Q: The target is human brain fatty acid-binding protein: VEAFCATWKLTNSQNFDEYMKALGVGFATRQVGNVTKPTVIISQEGDKVVIRTLSTFKNTEISFQLGEEFDETTADDRNCKSVVSLDGDKLVHIQKWDGKETNFVREIKDGKMVMTLTFGDVVAVRHYEKA

The starting minibinder is: QEEIKNLVRIMKRIVRERLEEARRGEGFTKRELRDLIEDFDSIFKALRYNAKKAGLKDEQTIRNYEEAIKALEELKKFQ

A: All structures and binding outcomes here are computed predictions, not measurements.

Q: How would you describe the impact of the binder substitution I10L?

A: Positive, the prediction says. Ile10, in the binder's first helix, touches target Val35. Leucine also reaches target Gln31, and binder Met11 gains contact with target Val32. Branching farther from the backbone may fit this target helix better. This mutant becomes the parent.

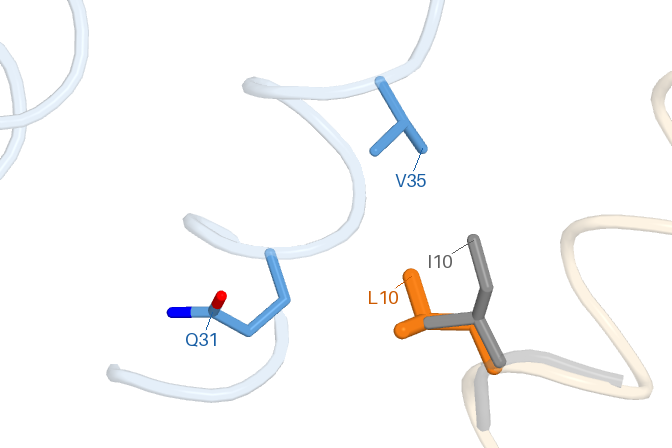
I10L beside target Gln31 and Val35, with the old side chain gray, the new one orange and target residues blue. Throughout, dashed lines are the polar contacts of just the one model drawn; the text counts only contacts that most of the models share.

Q: With D39V and I43M, would the binder hold on more firmly?

A: No, it is predicted to hold far less firmly. In the binder's second helix, Asp39 hydrogen-bonds to the target backbone at Phe27, Ala28 and Thr29, and to Thr29's side chain. Binder Ile43 lies against target Ala28, Thr29, Val32 and Phe57. The mutant has no reliable placement, plausibly because valine cannot make those bonds, though methionine may contribute.

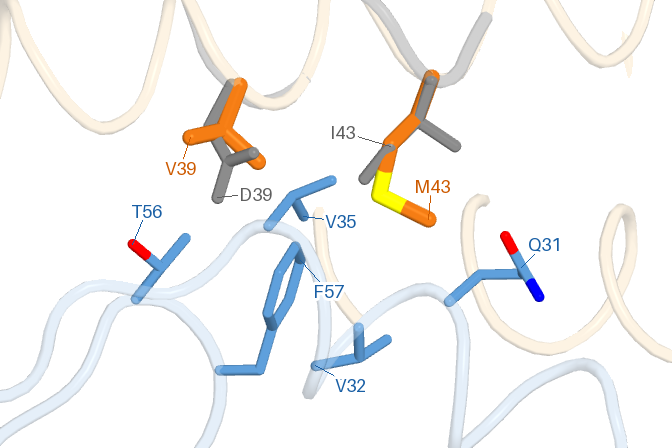
D39V and I43M, with target Gln31, Val32, Val35, Thr56 and Phe57.

Q: Up, down or flat: how do M11E, I43V and N50L together affect binding?

A: Down, as modelled, and the binder sits differently. Its residue 11 leaves target Val32, while Val43 touches only that residue. Binder residue 50 trades a hydrogen bond to target Thr56's backbone for contact with Ala28 and Gln31. Placing a charge by nonpolar Val32 is one possible cause.

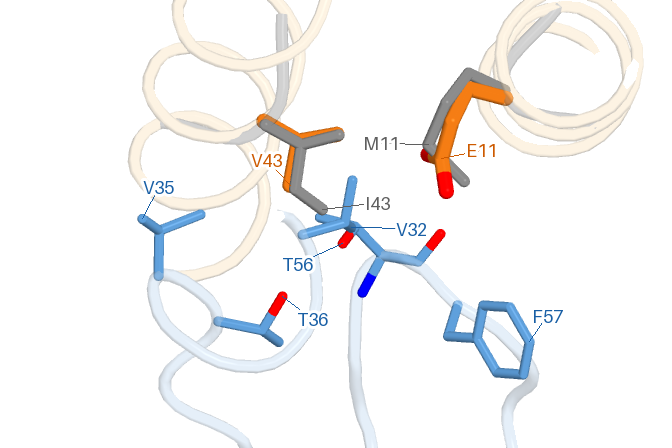
I43V and M11E, with target Val32, Val35, Thr36, Thr56 and Phe57.

Q: Claim: the E3Y mutant binds better than the parent. Agree or disagree?

A: Disagree; predicted binding is worse. Binder Glu3 hydrogen-bonds to target Thr56 and the backbone of Lys37. Tyrosine still touches Thr56 but bonds to target Lys9 instead, apparently a poor exchange.

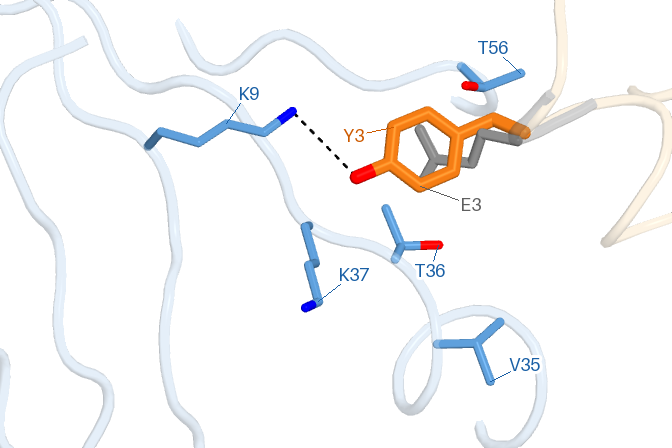
E3Y, with target Lys9, Val35, Thr36, Lys37 and Thr56.

Q: If the parent acquires M11F, which way does binding move?

A: Sharply downward, by prediction. Binder Met11 rests against target Val32, and with phenylalanine no convincing complex forms. A rigid ring probably cannot fit where the flexible chain does.

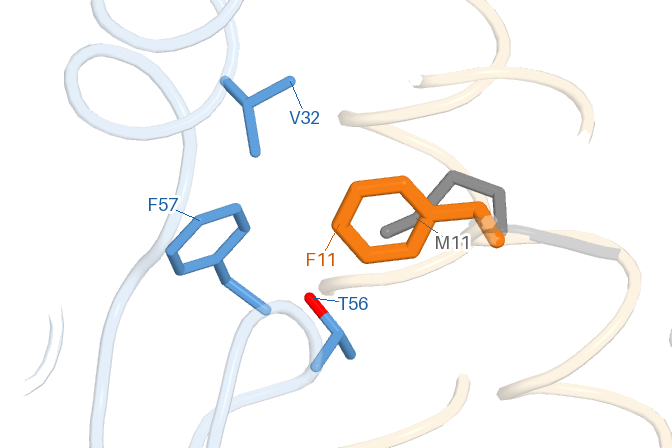
M11F, with target Val32, Thr56 and Phe57.

Q: Does the binder bind better with Q1E and Y65F?

A: No, it is computed to bind worse. Neither position, at the binder's tip and in its third helix, steadily touches the target before or after. Binder Leu7 loses target Thr56 and binder Met11 loses target Val32, but the contacts do not reveal why.

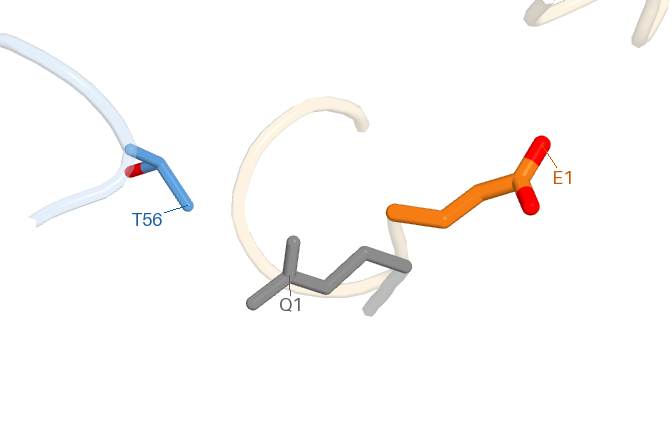
Q1E, with target Thr56.

Q: What is the impact of F40D?

A: Strongly negative, in the prediction. Binder Phe40 covers target Ala28, whereas the mutant finds no dependable pose. Aspartate likely removes nonpolar packing and puts a charge where water is scarce.

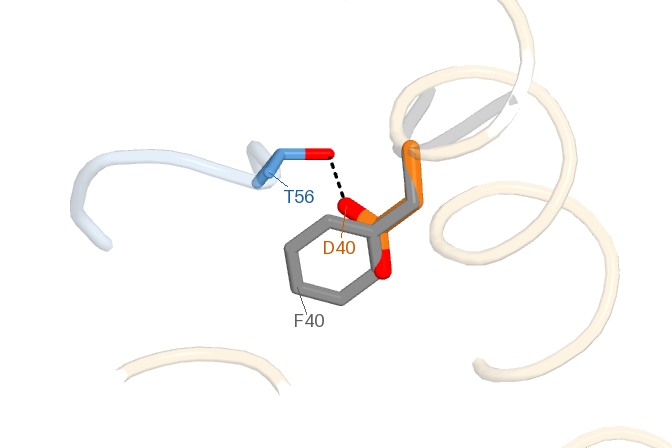
F40D, with target Thr56.

Q: Would I43L give a firmer hold?

A: No, the expected hold is about as firm as before. Leucine meets the same target residues, Ala28, Thr29, Val32 and Phe57, suggesting that this patch accepts either shape, although the binder's first helix loses some contact. The parent keeps Ile43.

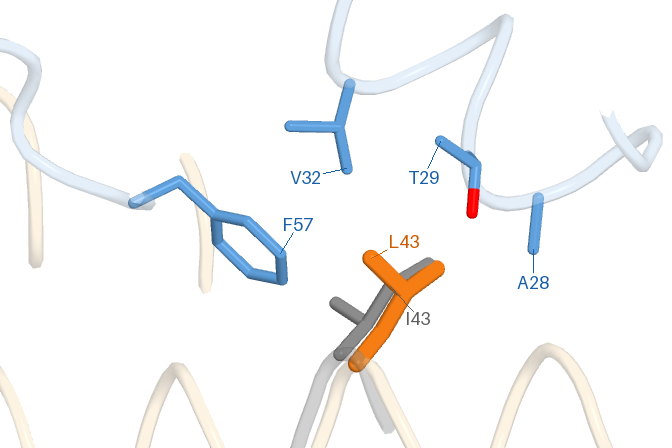
I43L, with target Ala28, Thr29, Val32 and Phe57.

Q: Up, down or flat for D41E, N50L and K53D?

A: Far down, as computed. In the parent, Asp41 has no lasting target contact, Asn50 bonds to target Thr56's backbone, and Lys53 grazes target Asn59. The mutant cannot be placed with confidence. A more negative second helix might be responsible, but no substitution is isolated.

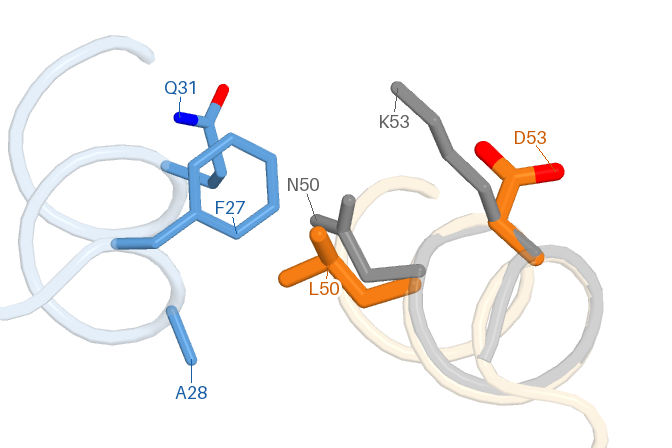
N50L and K53D, with target Phe27, Ala28 and Gln31.

Q: Claim: R18K with A51M beats the parent. Agree or disagree?

A: Agree, it is predicted to bind better. Binder Lys18 lies against target Phe27 as arginine did, and binder residue 51 makes no consistent target contact in either form. Binder Leu7 loses target Thr56, so the contacts leave the gain unexplained. Both substitutions enter the parent.

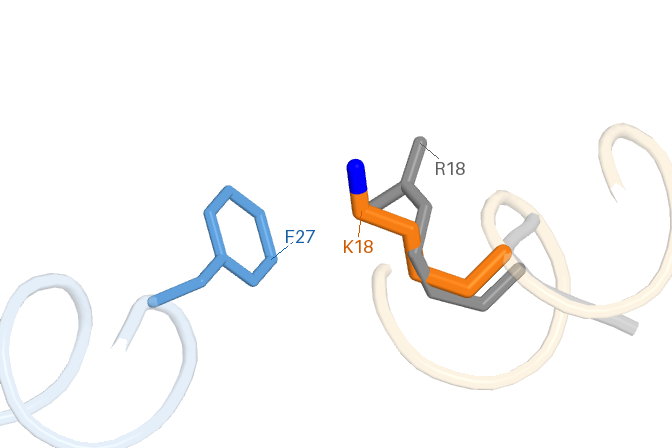
R18K, with target Phe27.

Q: If this parent acquires I43W, where does binding go?

A: Probably nowhere; the prediction stays flat. Tryptophan keeps isoleucine's partners and adds a hydrogen bond to target Thr29, while the binder's first helix gains some contacts and loses others. That rearrangement may offset the new bond. Ile43 stays.

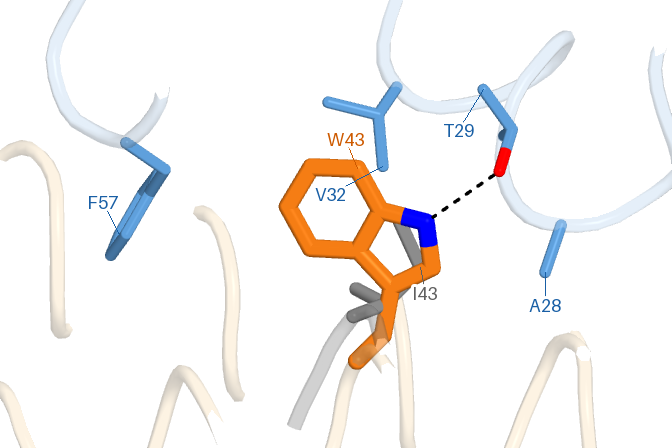
I43W, with target Ala28, Thr29, Val32 and Phe57.

Q: Is binding better with L7N, M11Q and F40Y?

A: No, modelled binding is far worse. In the parent, Leu7 touches target Val32 and Thr36, Met11 touches target Val32, and Phe40 touches target Ala28. All three become more polar, and no trustworthy pose remains. Together they probably spoil the binder's hydrophobic face.

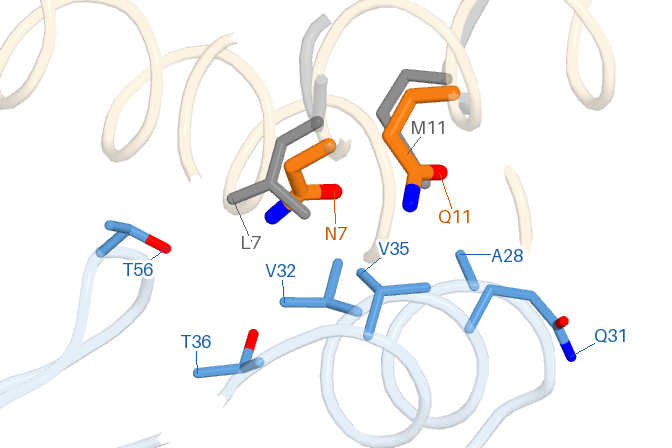
L7N and M11Q, with target Ala28, Gln31, Val32, Val35, Thr36 and Thr56.

Q: How would you describe the impact of M11L with N50Y?

A: Negligible, according to the prediction. Binder Leu11 preserves the contact with target Val32. Binder Tyr50 lies against target Thr56 and Phe57, bonding to the backbone of Phe57 instead of Thr56. These look like even trades, and neither is carried forward.

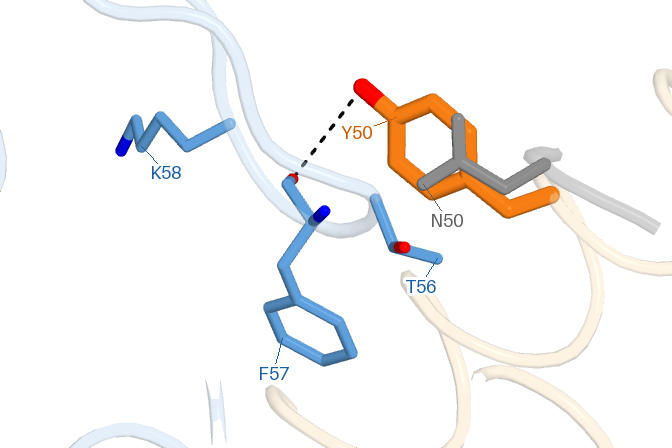
N50Y, with target Thr56, Phe57 and Lys58.

Q: Would the binder hold more firmly with K18Y and D39M?

A: No, far less firmly, by prediction. The parent's Lys18 touches target Phe27, and its Asp39 bonds to the start of a target helix, where exposed backbone NH groups suit a carboxylate. Methionine cannot replace those bonds, which may explain why no clear pose emerges, though tyrosine could share the blame.

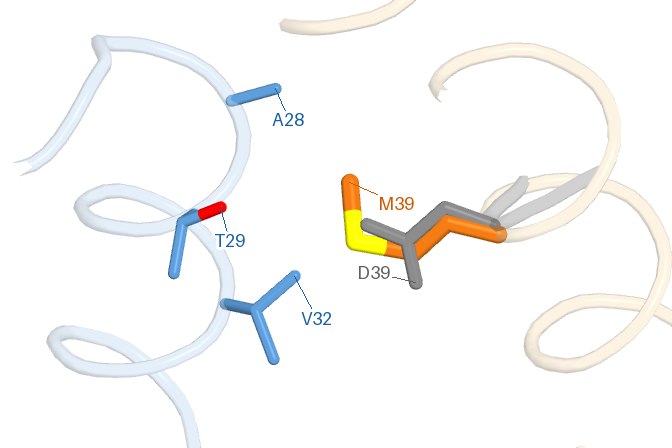
D39M, with target Ala28, Thr29 and Val32.

Q: Up, down or flat for I14L with D39V?

A: Steeply down, as modelled. Binder Ile14 rests on target Phe27 and Gln31 in the parent, but the mutant's placement is uncertain. Leucine's effect cannot be separated, yet losing binder Asp39 again accompanies a large drop, pointing to its hydrogen bonds.

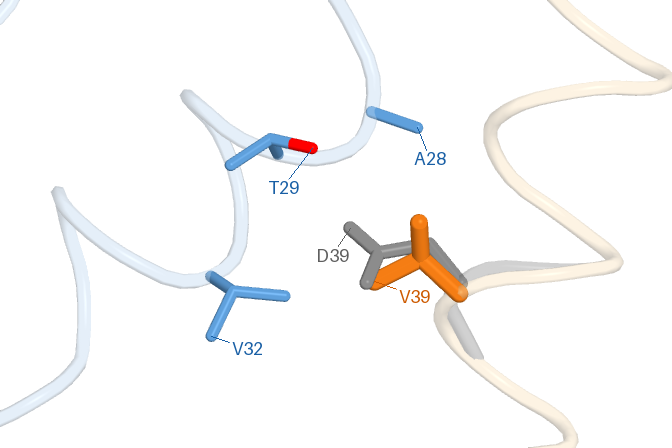
D39V, with target Ala28, Thr29 and Val32.

Q: Claim: I43V, A46R and N50L together improve on the parent. Agree or disagree?

A: Agree, predicted binding is better. Binder Val43 gives up target Val32 but keeps its other partners. Binder Arg46 touches target Phe57, as alanine did, and adds a hydrogen bond to its backbone. Binder Leu50 gives up asparagine's bond to target Thr56 and joins binder Leu7 and Leu47 around Phe57. Enclosing that ring plausibly helps. I43V and N50L also appear in poorer mutants, so their context seems to matter. All three are kept.

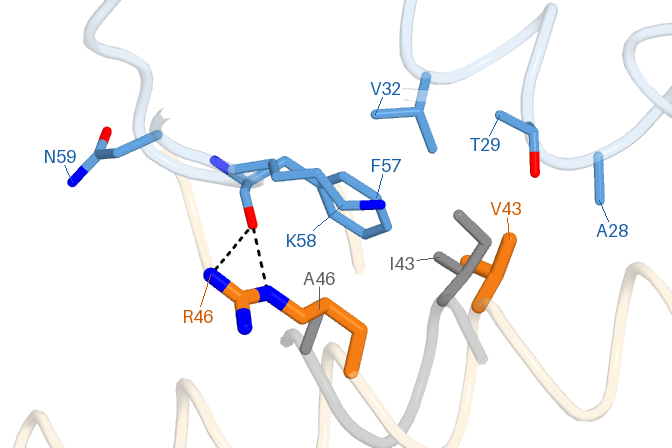
I43V and A46R, with target Ala28, Thr29, Val32, Phe57, Lys58 and Asn59.

Q: Which design is best overall?

A: The one carrying I10L, R18K, I43V, A46R, N50L and A51M, predicted to bind far better than the start: QEEIKNLVRLMKRIVREKLEEARRGEGFTKRELRDLIEDFDSVFKRLRYLMKKAGLKDEQTIRNYEEAIKALEELKKFQ

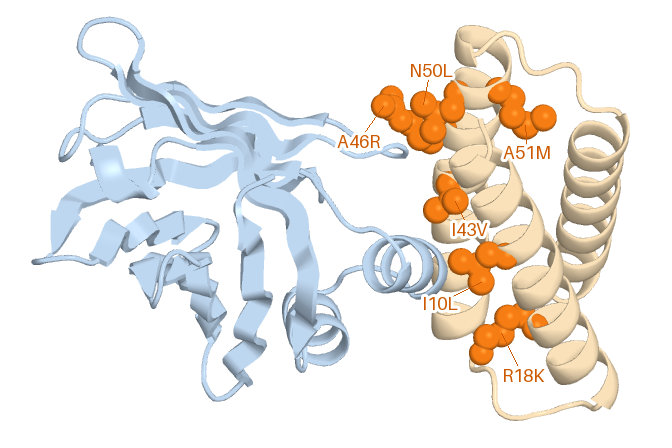
The final complex, with the target pale blue, the binder pale orange and side chains that differ from the start as orange spheres.

Q: What does this target want from a binder?

A: The predictions favor an aspartate at binder position 39, bonding to target Phe27, Ala28 and Thr29, within a nonpolar face formed by binder Leu7, Leu10, Ile14, Leu36 and Phe40. Binder position 43 tolerates hydrophobic side chains of varied size, position 11 appears to suit methionine or leucine, and position 3 prefers glutamate to tyrosine. Around target Phe57, they favor leucines alongside an arginine that reaches the backbone, as a combination.

They disfavor mutants that replace binder Asp39, put a ring at position 11, or bring charge or polarity to positions 7, 11 and 40, though much of that evidence comes from combined substitutions.